Biochemist: What is the target?

Structural biologist: A bacterial Smr domain-containing protein. Its sequence is: MVKIKRETYTLEMQDVKTETRLDLHEKRVHEVEELLSKFIDRAIINDLERLVVIHGKGSGRVQREVWRYLESNPAVSSYEFAGTREGSYGATVVILK

Biochemist: Our binder is a nanobody, numbered sequentially along its chain, which starts as: DVQLVESGGGSVQAGGSLRLSCAASGKTFSGAIMGWFRQAPGKEREGVAAGNFVIDKLYYADSVKGRFTVSLDNAENTVYLQMNSLKPEDTALYYCAAGRAGRRDPLSPERYDYWGQGTQVTVSS

Which site are we discussing?

Structural biologist: A helical stretch of the target from Gln63 to Glu71, the strand from Ser77 to Phe81, and nearby loops. All structures and effects here are model predictions, plausible but untested.

Biochemist: Do the binder substitutions asparagine 52 to alanine and glycine 102 to phenylalanine reduce affinity?

Structural biologist: Yes, predicted affinity falls. Neither the starting design nor this mutant docks convincingly, so contacts cannot say why. The start remains the parent sequence.

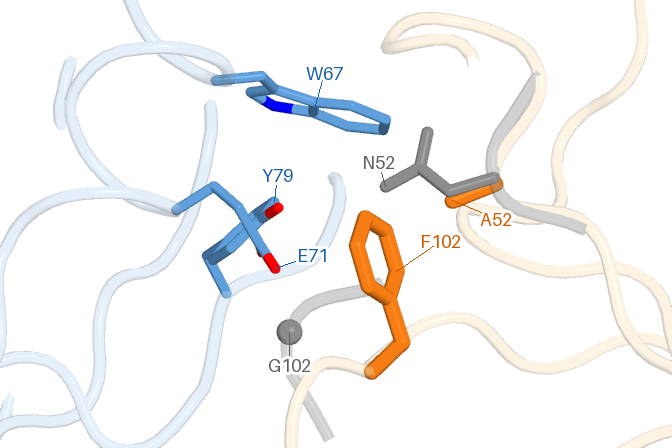
Positions 52 and 102 near target Trp67 and Tyr79, with the old binder overlaid on the new pose (old side chains gray, new orange, target blue). Throughout, dashed lines are the polar contacts of just the one model drawn; the text counts only contacts that most of the models share.

Biochemist: Characterise isoleucine 55 to lysine, tyrosine 59 to tryptophan and alanine 101 to isoleucine together.

Structural biologist: Impaired binding is predicted. These CDR2 and CDR3 substitutions leave the placement uncertain and are dropped.

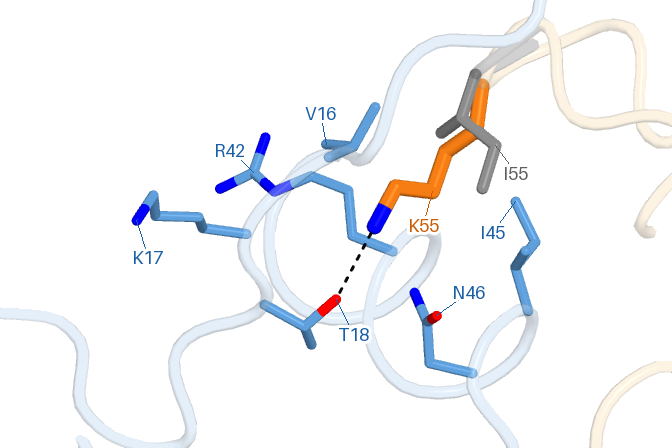
Isoleucine 55 to lysine near target Arg42 and Ile45, with the old binder overlaid on the new pose.

Biochemist: In CDR1, do serine 30 to asparagine and glycine 31 to arginine enhance binding?

Structural biologist: No, they reduce predicted binding. There is still no dependable interface to interpret, and the parent sequence stays.

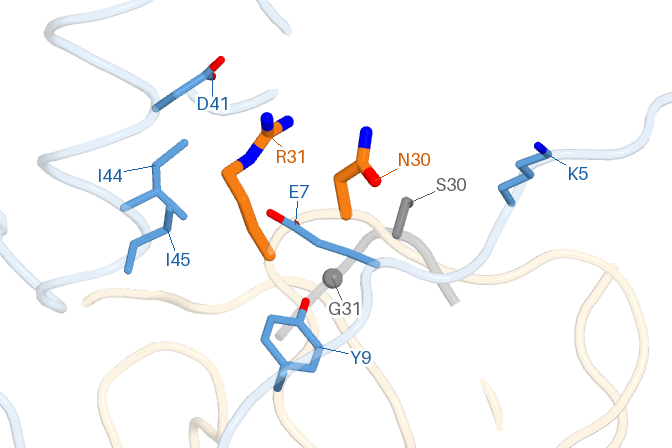
Substitutions at 30 and 31 near target Glu7 and Asp41, with the old binder overlaid on the new pose.

Biochemist: Do methionine 34 to valine, valine 54 to asparagine and alanine 101 to proline make it stick better?

Structural biologist: Yes, modelled binding improves, and a defined pose appears. In CDR2, Asn54 hydrogen-bonds to target Gln63 and rests against Trp67. In CDR3, Pro101 meets target Trp67 and Tyr79, making a backbone-to-backbone hydrogen bond with the latter. Proline may stiffen the loop while giving the aromatic rings a nonpolar partner. Val34 makes no lasting contact, though its share cannot be separated. This becomes the parent sequence.

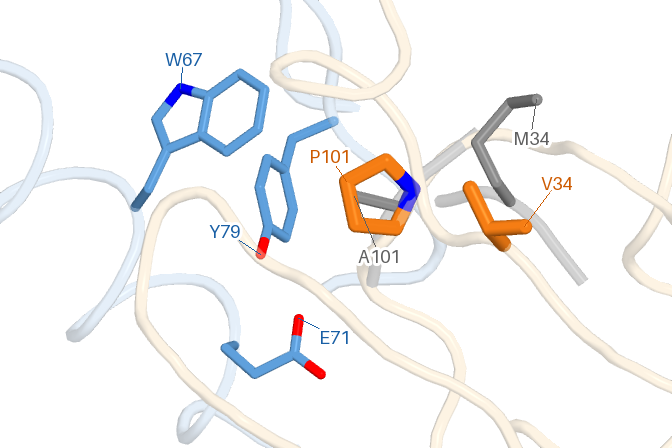
Alanine 101 to proline and methionine 34 to valine, with target Trp67, Glu71 and Tyr79.

Biochemist: Predict the consequence of serine 30 to leucine with arginine 100 to valine.

Structural biologist: Probably stronger engagement, so both are kept. Leu30 only grazes target Trp67, as serine does, and Val100 lies against target Glu80, as arginine does. The contacts leave the gain unexplained, but a positive charge beside Glu80 appears unnecessary.

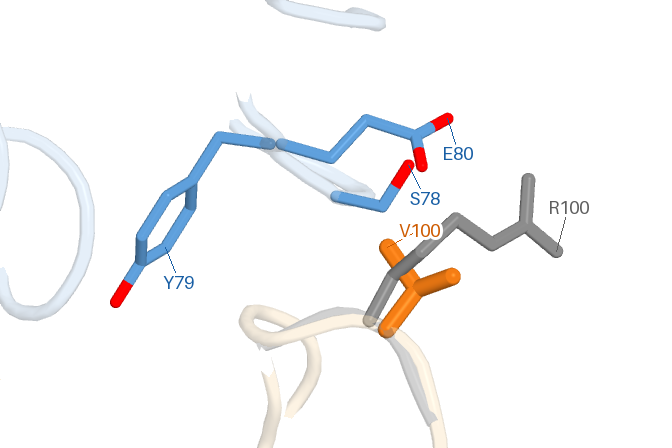
Arginine 100 to valine beside target Ser78, Tyr79 and Glu80.

Biochemist: Do asparagine 54 to leucine and glycine 102 to valine reduce affinity?

Structural biologist: Yes, predicted affinity drops sharply, and the pose becomes unreliable. Leucine cannot replace Asn54's hydrogen bond to target Gln63. Gly102 skims target Glu71 and Ser77 to Tyr79, where branched valine may not fit. Either could be responsible, and neither is kept.

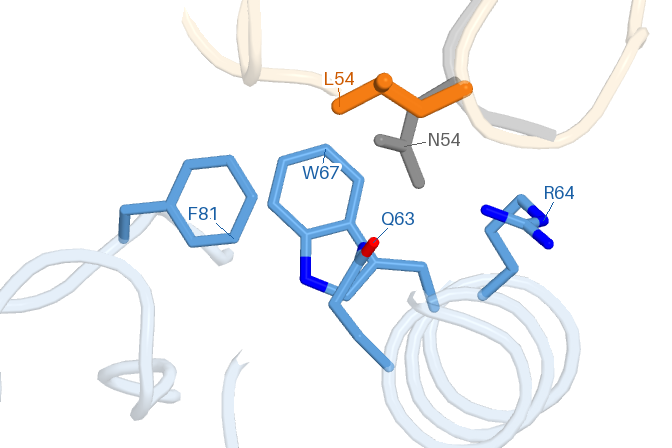
Asparagine 54 to leucine, overlaid on the earlier pose near target Gln63 and Trp67.

Biochemist: Characterise asparagine 54 to phenylalanine, isoleucine 55 to glutamate and arginine 103 to threonine.

Structural biologist: Severely impaired binding is predicted, with no trustworthy placement. Phenylalanine also lacks a polar group for target Gln63. Ile55 normally nestles against target Arg64, Trp67, Arg68 and Glu71, so glutamate would put a charge beside both an aromatic ring and another acid. Arg103 has only glancing contacts to lose. The parent sequence stands.

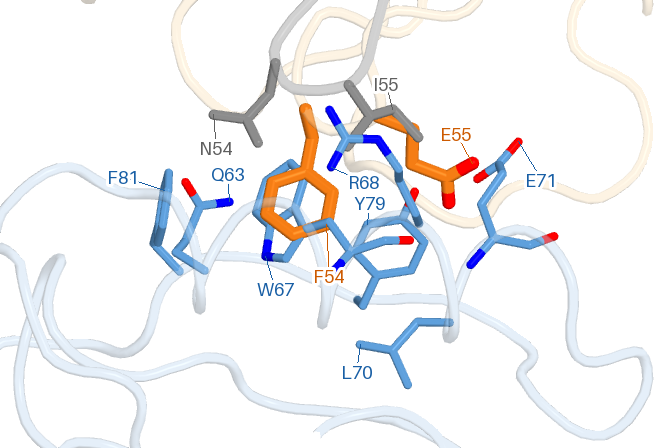
Substitutions at 54 and 55, overlaid on the earlier pose near target Gln63, Trp67 and Glu71.

Biochemist: Do phenylalanine 29 to leucine and tyrosine 59 to tryptophan enhance binding?

Structural biologist: Yes, predicted binding improves, and both carry forward. Tyr59's hydrogen bond to target Glu71 gives way to packing by the broader tryptophan ring. Position 29 in CDR1 has no stable target contact either way, but could act through loop shape.

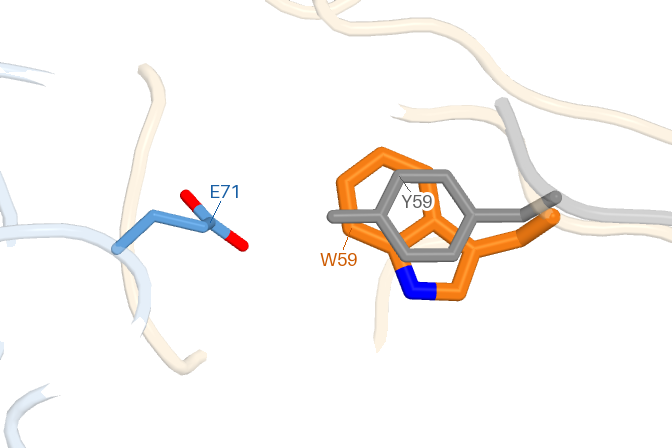
Tyrosine 59 to tryptophan beside target Glu71.

Biochemist: Do isoleucine 55 to valine and arginine 103 to glutamate make it stick better?

Structural biologist: No, modelled binding is much worse. Glu103 gains a salt bridge to target Lys97 and keeps the backbone bond with Ser77, but loses arginine's hydrogen bond to the Glu71 backbone and its contact with Asn73. The shorter Val55 holds target Trp67 and Arg68 but loses Arg64 and Glu71. Binder Lys57 replaces Trp59 against Glu71. The salt bridge apparently cannot offset these losses, and the mutant is discarded.

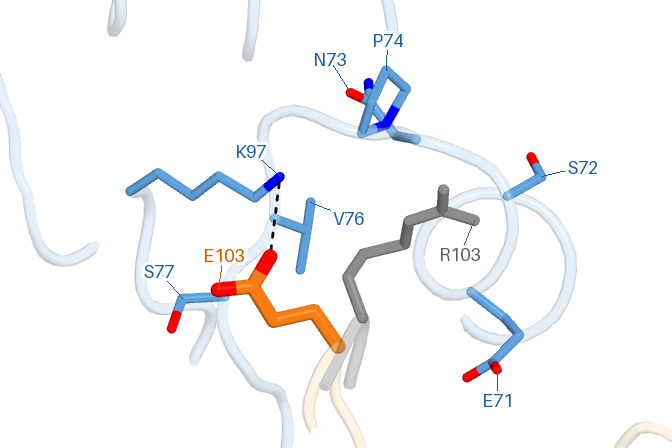
Arginine 103 to glutamate near target Glu71, Ser77 and Lys97.

Biochemist: Predict the consequence of tryptophan 59 to tyrosine with glycine 102 to serine.

Structural biologist: Probably far weaker engagement. Tyr59 regains its hydrogen bond to target Glu71, and Ser102 presses against target Ser78, so the contacts show no obvious defect. Tyrosine is present in earlier well-placed designs, which makes me suspect the loop needs glycine's backbone freedom, though the reversion may contribute. Neither is kept.

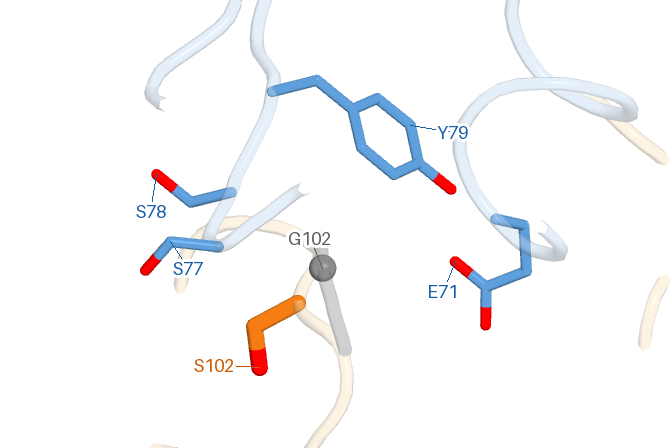
Glycine 102 to serine beside target Ser77, Ser78 and Tyr79.

Biochemist: Do glycine 31 to leucine, asparagine 54 to tyrosine and arginine 103 to glutamine reduce affinity?

Structural biologist: Yes, predicted affinity falls despite new contacts. Leu31 settles against target Trp67 and Phe81, which glycine only brushes. Tyr54 keeps the Gln63 hydrogen bond and adds contacts with Arg64 and Phe81, so a large polar residue can fit. However, Ile55 loses target Arg64, and Gln103 gives up the hydrogen bonds to target Glu71 and Ser77, perhaps outweighing the gains. The parent sequence stays.

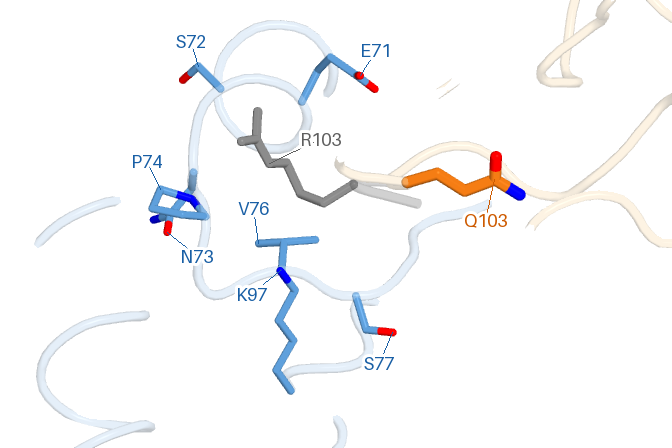
Arginine 103 to glutamine near target Glu71, Asn73 and Ser77.

Biochemist: Characterise glycine 31 to methionine with asparagine 52 to tyrosine.

Structural biologist: Greatly impaired binding is predicted, and the docking is no longer credible. Asn52 normally hydrogen-bonds to target Tyr79, and a bulky ring may disrupt that arrangement. Leucine at 31 preserves a pose, making position 52 the likelier culprit. Both are dropped.

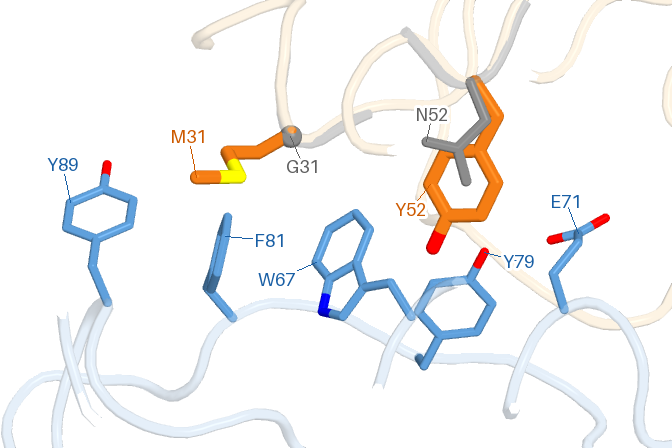
Substitutions at 31 and 52, overlaid on the earlier pose near target Trp67, Tyr79 and Phe81.

Biochemist: Do isoleucine 33 to leucine and arginine 104 to glycine enhance binding?

Structural biologist: Yes, predicted binding improves, giving a new parent sequence. Neither new residue holds the target, and Arg104 only brushes target Ser77, so the effect seems indirect, perhaps through loop adjustment. Binder Thr28 gains a hydrogen bond to target Tyr89, and Arg103 leans onto Ser77, although near the like-charged Lys97. Trp59 leaves target Glu71, suggesting that contact is dispensable.

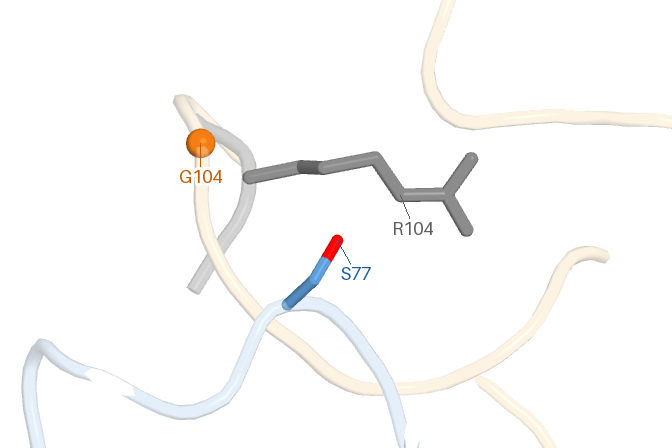
Arginine 104 to glycine near target Ser77.

Biochemist: Do glycine 31 to asparagine, asparagine 52 to phenylalanine and proline 101 to leucine make it stick better?

Structural biologist: No, modelled binding is much worse, with no settled pose. Phenylalanine cannot make Asn52's hydrogen bond to target Tyr79, and leucine removes the rigid ring lying against target Trp67 and Tyr79. Blame cannot be divided among the three, and none is kept.

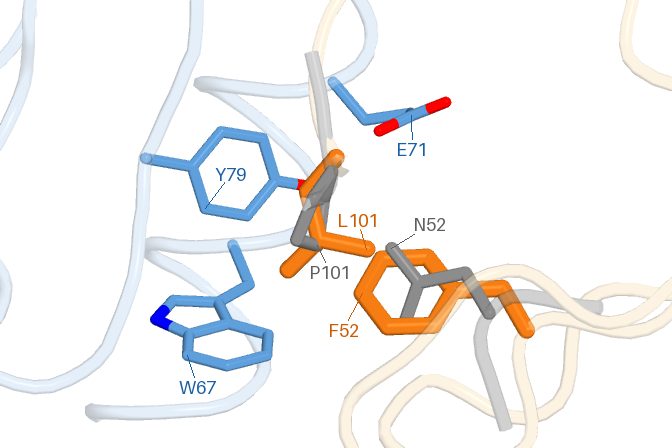
Substitutions at 52 and 101 near target Trp67, Glu71 and Tyr79.

Biochemist: Predict the consequence of valine 100 to methionine with arginine 103 to phenylalanine.

Structural biologist: Probably no real change in engagement. Met100 reaches target Ser78 as well as Glu80. Phe103 moves from Lys97 to target Ser72, Asn73 and Pro74, and its backbone bond shifts from Ser77 to Val76. Binder Asn52 and Trp59 pick up target Glu71, while Thr28 loses Tyr89. These exchanges seem to balance, so the parent sequence stays.

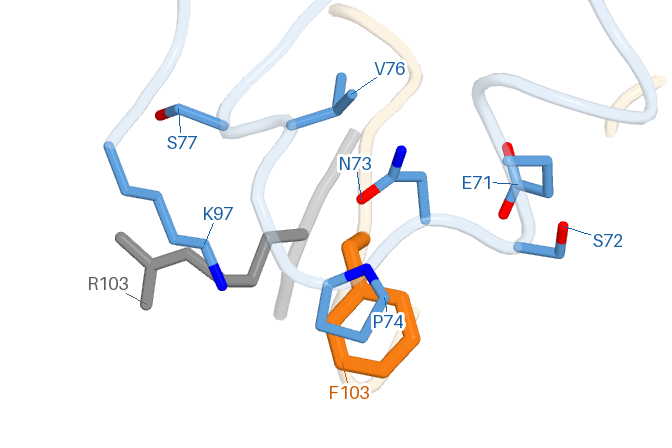
Arginine 103 to phenylalanine near target Asn73, Pro74 and Val76.

Biochemist: Do valine 100 to phenylalanine, glycine 102 to serine and arginine 103 to glycine reduce affinity?

Structural biologist: Yes, predicted affinity falls steeply, and the placement becomes doubtful. The mutant adds bulk beside target Glu80, again replaces Gly102, and removes the side chain lying against target Ser77 and Lys97. Together these may unseat CDR3 from the strand, and all are dropped.

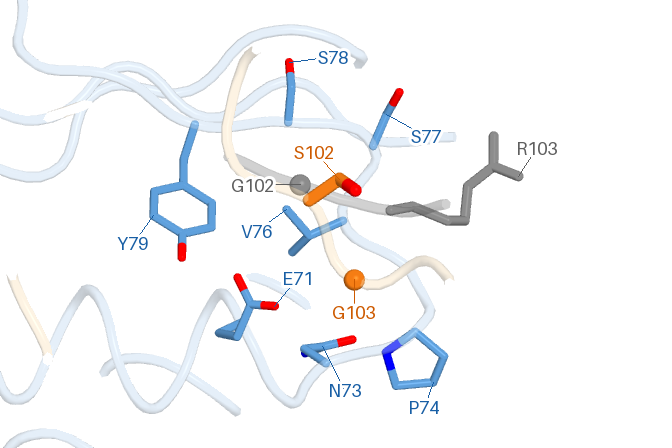
Substitutions at 102 and 103 near target Val76, Ser77 and Ser78.

Biochemist: Which design is best overall?

Structural biologist: The parent sequence that gains Leu33 and Gly104, with a confidently modelled interface and far better predicted binding than the start. It also carries Leu29, Leu30, Val34, Asn54, Trp59, Val100 and Pro101, and reads: DVQLVESGGGSVQAGGSLRLSCAASGKTLLGALVGWFRQAPGKEREGVAAGNFNIDKLWYADSVKGRFTVSLDNAENTVYLQMNSLKPEDTALYYCAAGVPGRGDPLSPERYDYWGQGTQVTVSS

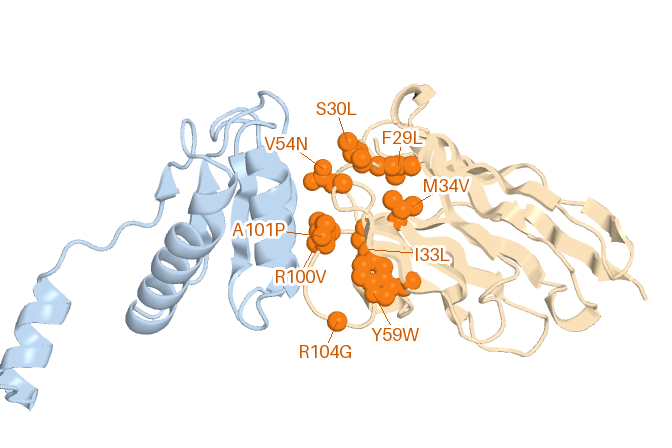
The final complex, with the target pale blue, the binder pale orange and substituted side chains as orange spheres.

Biochemist: What does this target want from a binder?

Structural biologist: The predictions favor a grip on both helix and strand. In CDR2, that means a small polar residue at 52 for target Tyr79, a hydrogen-bonding one at 54 for Gln63, and hydrophobic isoleucine at 55 against Trp67, Arg68 and Glu71. In CDR3, they favor valine or methionine at 100 beside target Glu80, proline at 101 against Trp67 and Tyr79, glycine at 102, and a large residue at 103 whose backbone pairs with the target's. Binder Thr28 adds a peripheral bond to target Tyr89.

They disfavor aromatics at 52, purely nonpolar residues at 54, shortening or charging 55, any side chain tried at 102, and glutamate or smaller polar residues at 103. These substitutions all come in groups, so each preference is an inference, and an extra contact or salt bridge alone does not ensure better predicted binding.